How does a binder grip a helical surface where greasy side chains lie among charged ones? The target here, a phage tail assembly chaperone-like domain-containing protein from Moritella viscosa, offers tryptophan, valine, isoleucine and methionine alongside aspartate, lysine and arginine. Covering the first group sheds water favorably, while covering the second can be costly without a polar partner.

The binder is a nanobody, and both chains are numbered sequentially, without an antibody numbering scheme. All structures and changes in binding come from computation, not experiment.

Target sequence: MQENNTNSELGYLDAEMANETKWSTVRVIRDAKLKATDWLVIKYMGSGESLPDAWKQYRSTLRDIPQSGVEPDAIVWPLKPAIS

Starting nanobody: EVQLVESGGGLVQPGGSLRLSCAASGVSFRYYSSGWFRQAPGKGREFVATHNSGILGVRTNYADSVKGRFTISRDNAGNSVYLQMNSLRAEDTAVYYCLFSRRILGSDDGYEIYWGQGTQVTVSS

Predicted starting complex, target first:
């Protein structure tokens, strides 16, 4: 004998596990995009210069994506600034 | 104690080639980013190249002024980074510095940097 509450609870748990898997994927992509910018931090730091504000904002937006309040499927990835 | 020693500099004619080496010791630099900078007399220190290893493979980046002429590489088994410089020009004359760098754990903006003492490259007829 199955109850509607039991089926709804299992469906909720399945949805929560799928959502956490999506967030794990988002974090991997975000980390890869951050790592791709490390050379620019080294370039400017080694020259005694500040990282340009556009790149600071890009990195900050990437870091904050998990706390942004949007669902994983609704994430819009920021565009890379132009490299000068 | 950490030490970085550059070598391979010297006097070369325009169009010539040189290979710079940077040997790092004191700690393992296996997971550090590495690179080369240069400084001509009376000028600020200028980015030349970076070599970054990661799970997705090696990434290299070059200043526009050296792209296609210079190649950065790294000894995977050791603590050495190299700069192959081809088609050298007078404007490449500078002291060349190697570096190793990594992000400090738990910091978004903190980076460790170790610099070499420099090797002179002079391109002259």
């Amino acid at each position: 004998m199955q109850e509607n509450n039991t089926n709804s609870e299992l469906g909720y748990l399945d949805a929560e596990m799928a959502n956490e898997t999506k967030w794990s994927t988002v974090r991997v992509i975000r980390d890869a995009k951050l790592k791709a910018t490390d050379w620019l931090v080294i370039k400017y730091m080694g020259s005694g210069e500040s990282l340009p504000d556009a790149w600071k904002q890009y990195r900050s937006t990437l870091r904050d994506i998990p706390q942004s309040g949007v669902e994983p499927d609704a994430i819009v990835w920021p565009l890379k600034p132009a490299i000068s | 104690e950490v030490q970085l020693v550059e070598s391979g500099g010297g006097l070369v004619q325009p169009g010539g080639s040189l290979r710079l080496s940077c040997a790092a010791s004191g700690v393992s630099f296996r997971y550090y980013s590495s690179g080369w900078f240069r400084q001509a007399p009376g000028k600020g220190r200028e980015f030349v190249a970076t070599h970054n290893s990661g799970i997705l493979g090696v990434r290299t980046n070059y200043a526009d002024s050296v792209k296609g002429r210079f190649t950065i590489s790294r000894d995977n088994a050791g603590n050495s980074v190299y700069l192959q410089m081809n088609s050298l020009r007078a404007e490449d004359t500078a002291v060349y510095y190697c570096l190793f760098s990594r992000r400090i754990l738990g910091s978004d903006d903190g980076y460790e940097i170790y610099w070499g003492q420099g090797t002179q490259v002079t391109v002259s007829s």

Each variant is built on the best design so far and compared with it. Mutations are always in the binder.

## G54D with R103A

True or false: G54D and R103A together weaken predicted binding. False, it becomes stronger. In the binder's CDR2, G54 has no lasting contact, whereas D54 rests against the target's positively charged K35. In CDR3, R103 sits near the target's R59, a like charge, and alanine removes that encounter. The binder's D108 also gains a backbone hydrogen bond to target R63. Better charge matching is a plausible reason, though neither mutation can be credited alone. Both are carried forward.

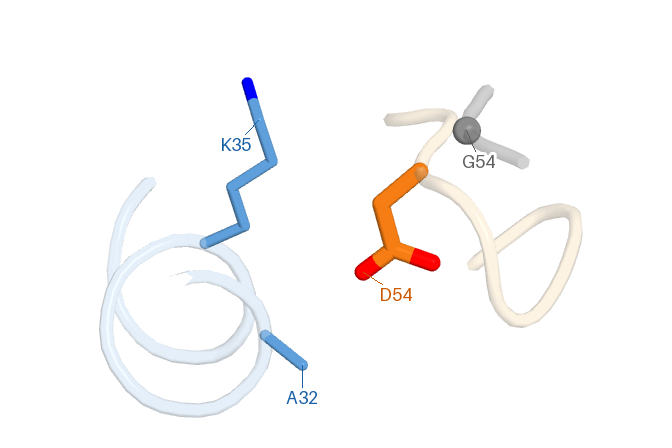
G54D is shown near target A32 and K35, with the old side chain gray, the new one orange and target residues blue. Throughout, dashed lines are the polar contacts of just the one model drawn; the text counts only contacts that most of the models share.

## L56Y

Does L56Y hurt the binder's predicted binding? No, it is essentially unchanged. L56, in CDR2, lies against target A32, and the larger tyrosine reaches K35 as well. Meanwhile, binder D108 loses its backbone hydrogen bond to target R63, which may offset the added contact. Leucine stays.

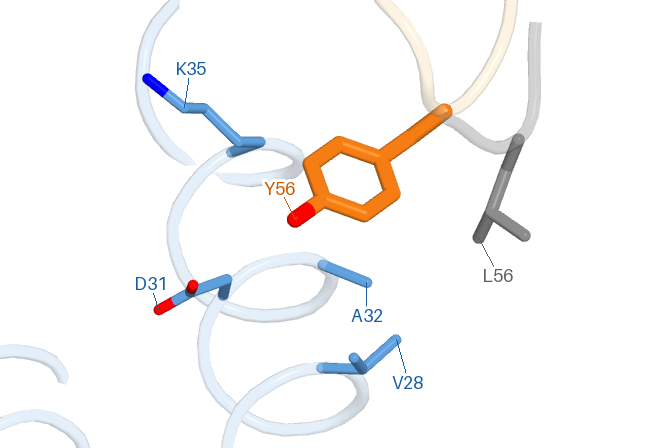
L56Y is shown with target V28, D31, A32 and K35.

## N52T

Please excuse the basic question, but what does N52T do to predicted affinity? It leaves it about where it was. N52, in CDR2, only grazes target W39 and I42, and threonine grazes just W39, while binder T50 picks up a contact with I42. Neither small polar residue seems to contribute much, and asparagine is retained.

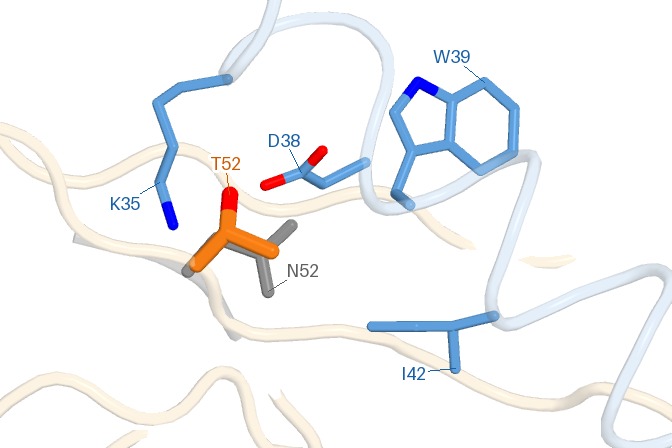
N52T is shown with target K35, D38, W39 and I42.

## S33I

Assume S33I is introduced. Is binding predicted to drop? No, it is predicted to rise. Serine at this CDR1 position hardly reaches target I42, but isoleucine settles against both I42 and D38. The branched hydrocarbon probably covers nonpolar surface that serine is too small and polar to use. I33 joins the best design so far.

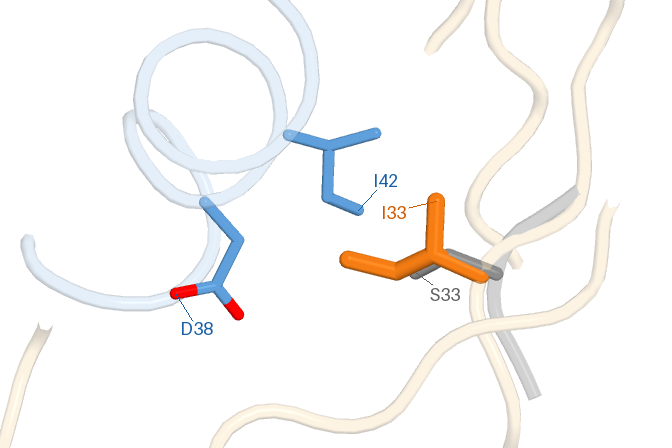
S33I is shown with target D38 and I42.

## I113L

Is this binder improved by I113L? It appears not; predicted binding holds steady. Both isomers at this CDR3 position lean on target M45. The flexible methionine can presumably accommodate either branching pattern, and isoleucine remains.

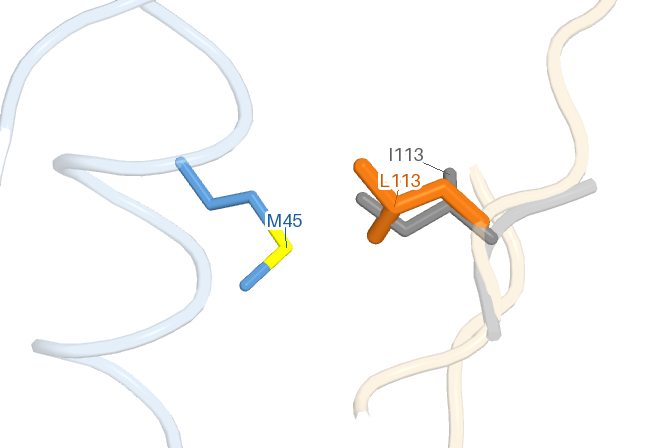
I113L is shown with target M45.

## Y111S

True or false: Y111S is expected to make the nanobody a weaker binder. False; its predicted binding barely shifts. Y111, in CDR3, hydrogen bonds to target D38 and R59 and covers V41, I42 and M45. Serine keeps none of this, and binder S101 also loses touch with target I42. The contacts alone do not explain why so much can go at so little cost. Tyrosine is kept.

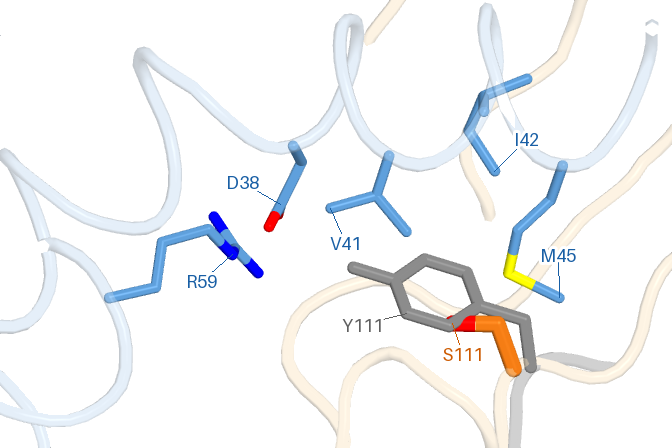
Y111S is shown with target D38, V41, I42, M45 and R59.

## S101D with D108T

Do S101D and D108T, both in CDR3, hurt binding? Yes, they are predicted to hurt it. D108 lies against target L51 and R59 and forms salt bridges with R59 and R63, whereas threonine merely brushes L51. D101 touches target I42 as serine does, but places a charge beside a hydrocarbon. The binder's own R59 also leaves target A36. The lost salt bridges or the poorly placed carboxylate could be responsible, and neither mutation is adopted.

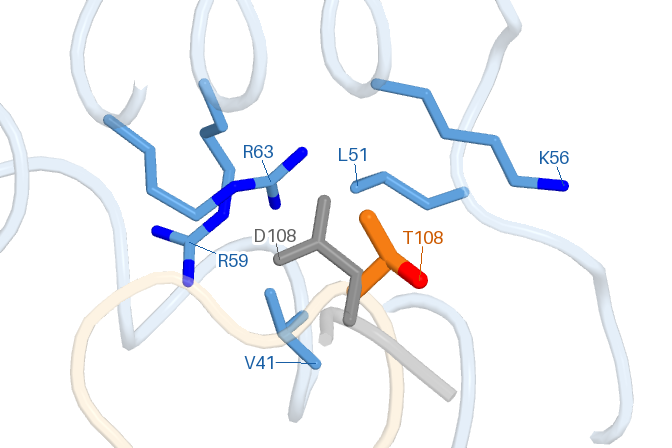
D108T is shown with target V41, L51, K56, R59 and R63.

## D54E

What does D54E do to affinity for the target? In the prediction, very little. In the best design so far, D54 forms a salt bridge with target K35. The longer glutamate only skims that lysine, while binder I33 gains contact with target W39. This salt bridge may be worth little, or the new packing may compensate. Aspartate stays.

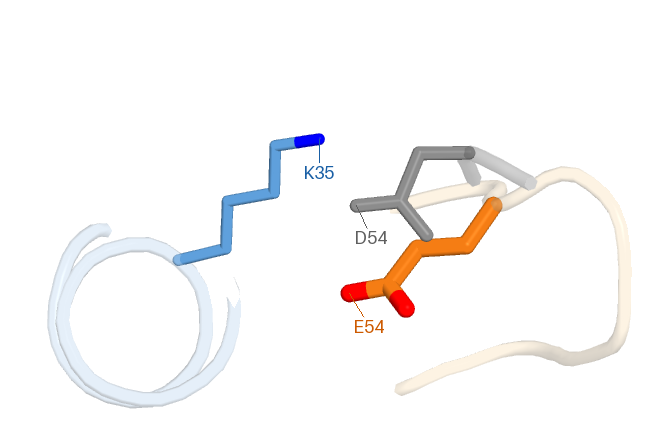
D54E is shown with target K35.

## I113A

Suppose I113A is introduced. Is binding predicted to fall? No, it is predicted to stay level. Alanine scarcely reaches target M45. Binder L99 also loses target I42, and binder Y111 loses its hydrogen bond to D38 and its contact with V41. These losses do not account for the flat outcome, but position 113 seems tolerant of size. Isoleucine is retained.

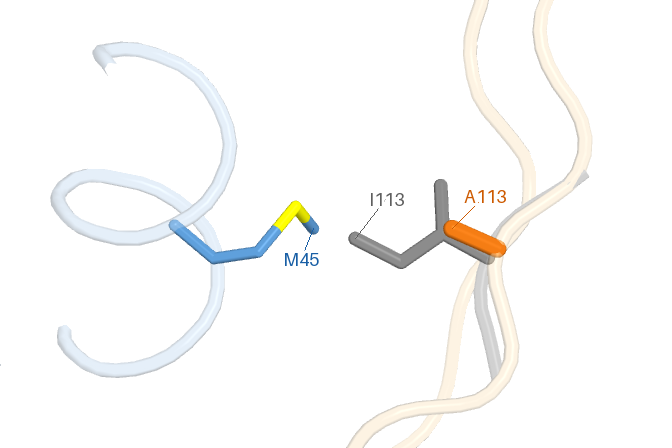
I113A is shown with target M45.

## R59N

Is the binder improved by R59N in its CDR2? It appears not; computed binding is about the same. The binder's arginine rests on target A36, and the shorter asparagine makes no consistent contact. That small patch of packing apparently matters little, and arginine remains.

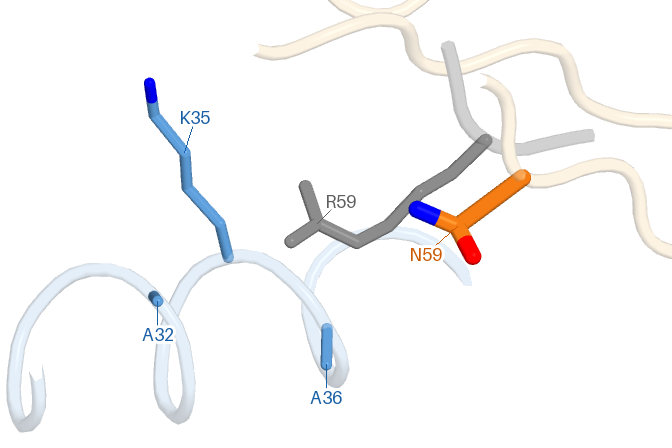
The binder's R59N is shown with target A32, K35 and A36.

## Y111F

True or false: Y111F lowers predicted affinity. False, it raises it. Removing the hydroxyl ends the hydrogen bonds to target D38 and R59, yet the ring still covers V41, I42 and M45 and now lies against D38. Binder D108 also gains packing against target R63.

One inference is that the hydroxyl costs more to strip of water than its hydrogen bonds repay. That would also fit Y111S, which gives up the helpful ring and the buried hydroxyl together. F111 is carried forward.

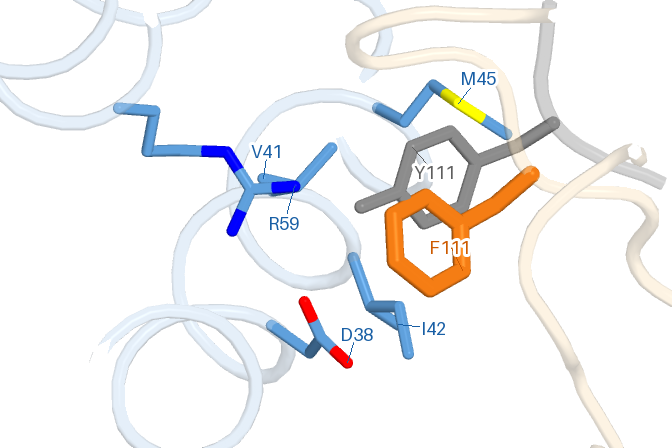
Y111F is shown with target D38, V41, I42, M45 and R59.

## R59M

Does R59M harm binding? No, the modelled binding is much as before. The binder's R59 now lies along target K35 and A36. Methionine keeps only A36, while binder D54 regains a salt bridge with K35. Removing a positive charge near a lysine might seem helpful, but no net benefit emerges, so arginine stays.

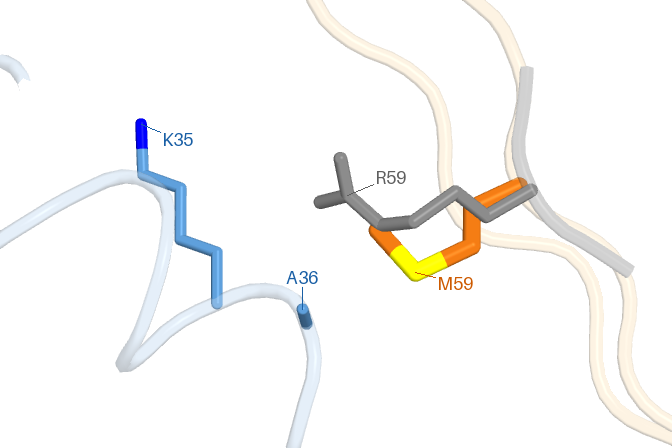
The binder's R59M is shown with target K35 and A36.

## S107N

Forgive a simple question, but what does S107N do to predicted affinity? It leaves it alone. S107, in CDR3, has no stable contact, and asparagine just brushes target R63 while neighboring binder D108 loses its backbone hydrogen bond to that arginine. The position seems peripheral, and serine is kept.

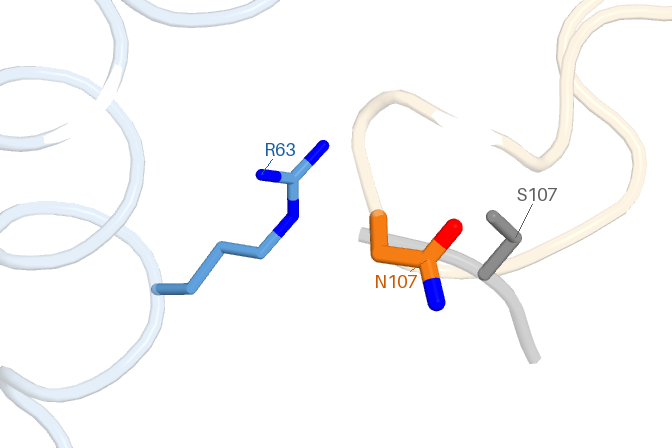
S107N is shown with target R63.

## F111W

Assume F111W is made. Is binding expected to drop? No, it is expected to hold level. Tryptophan covers the same target residues as phenylalanine: D38, V41, I42 and M45. Nearby, binder D108 leaves target R63 for a salt bridge with target R59, which binder D109 gives up. The larger ring seems to fit without adding anything useful, and phenylalanine remains.

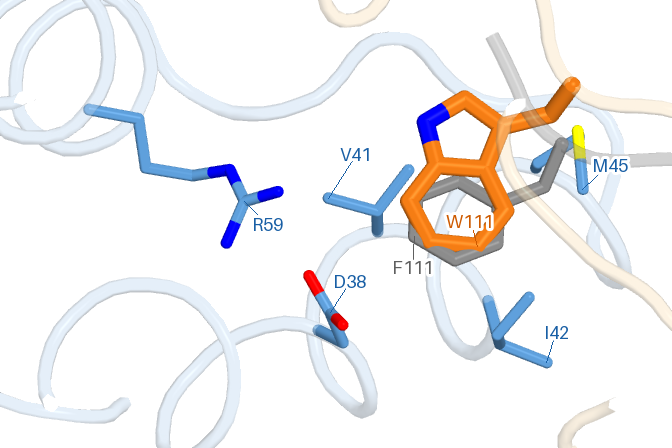
F111W is shown with target D38, V41, I42, M45 and R59.

## R59L

Is this binder improved by R59L? Apparently not; the prediction hardly moves. Leucine makes only glancing contact with target K35 and A36, where the binder's arginine lies against both. With asparagine and methionine equally neutral, this position seems to demand neither charge nor reach. Arginine is retained.

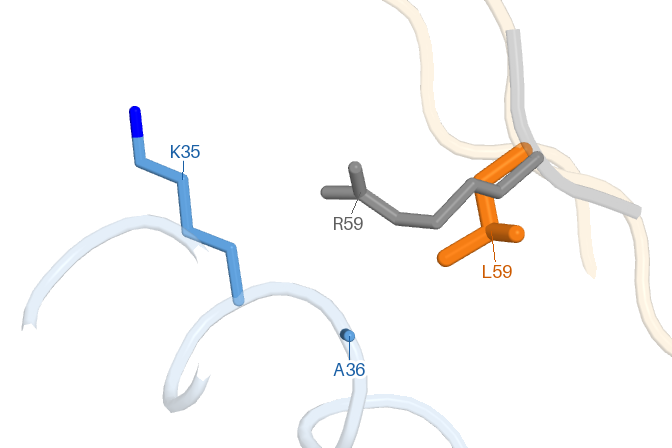
The binder's R59L is shown with target K35 and A36.

## L56Y with D108T

True or false: L56Y and D108T together reduce predicted binding. False; it barely changes. Y56 extends leucine's contact with target A32 to D31 and K35. T108 keeps both the packing and the backbone hydrogen bond to target R63, neither of which requires a carboxylate. This hints that S101D caused the earlier decline, although that variant starts from a different design, in which D108 makes salt bridges. Neither mutation is kept.

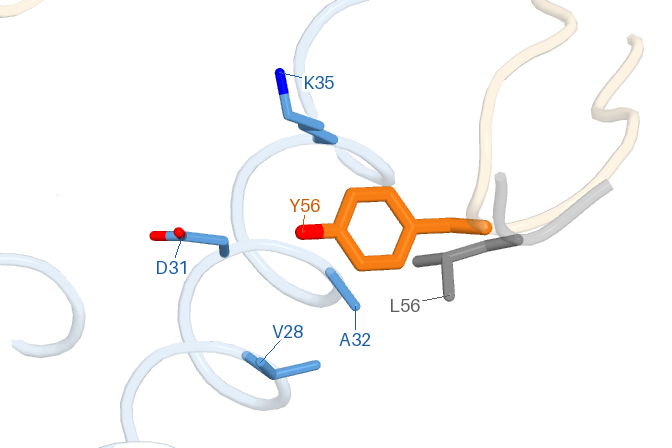
L56Y is shown with target V28, D31, A32 and K35.

## What does this target want from a binder?

The best design overall carries S33I, G54D, R103A and Y111F. It is predicted to bind far better than the starting nanobody, with moderate confidence in the modelled interface.

Final nanobody: EVQLVESGGGLVQPGGSLRLSCAASGVSFRYYISGWFRQAPGKGREFVATHNSDILGVRTNYADSVKGRFTISRDNAGNSVYLQMNSLRAEDTAVYYCLFSRAILGSDDGFEIYWGQGTQVTVSS

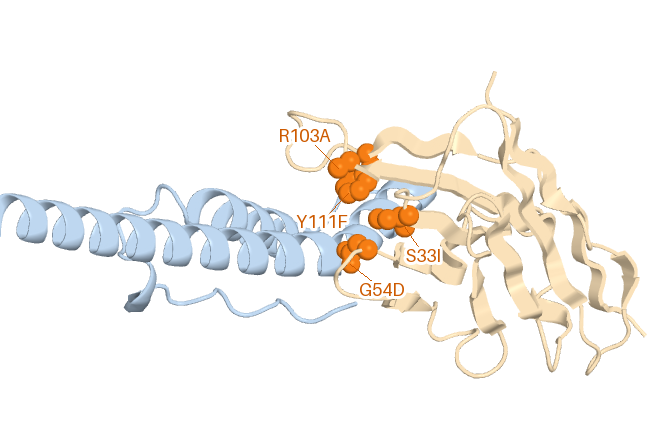
The final complex is shown with the target pale blue, the binder pale orange and the side chains that differ from the start as orange spheres.

The predictions favor nonpolar cover over target V41, I42 and M45. That means a branched hydrophobic residue at binder position 33 and phenylalanine at 111, where tryptophan does about as well. Binder F37, F47, T50, N61 and L99 surround target W39, I42 and K43, while binder R45 and W115 meet G46 and S47, though none of these is tested by mutation.

Around this core, the predictions favor an acidic residue at binder 54, near target K35, paired with removal of the positive charge at 103, near target R59. Binder D108 holds target R63 through a backbone hydrogen bond, and D109 pairs with target R59. Binder positions 52, 56, 59, 107 and 113 tolerate the substitutions tried, with no predicted gain.

The predictions argue against a tyrosine hydroxyl at 111, despite its hydrogen bonds, and against combining aspartate at 101, beside target I42, with loss of the acid at 108.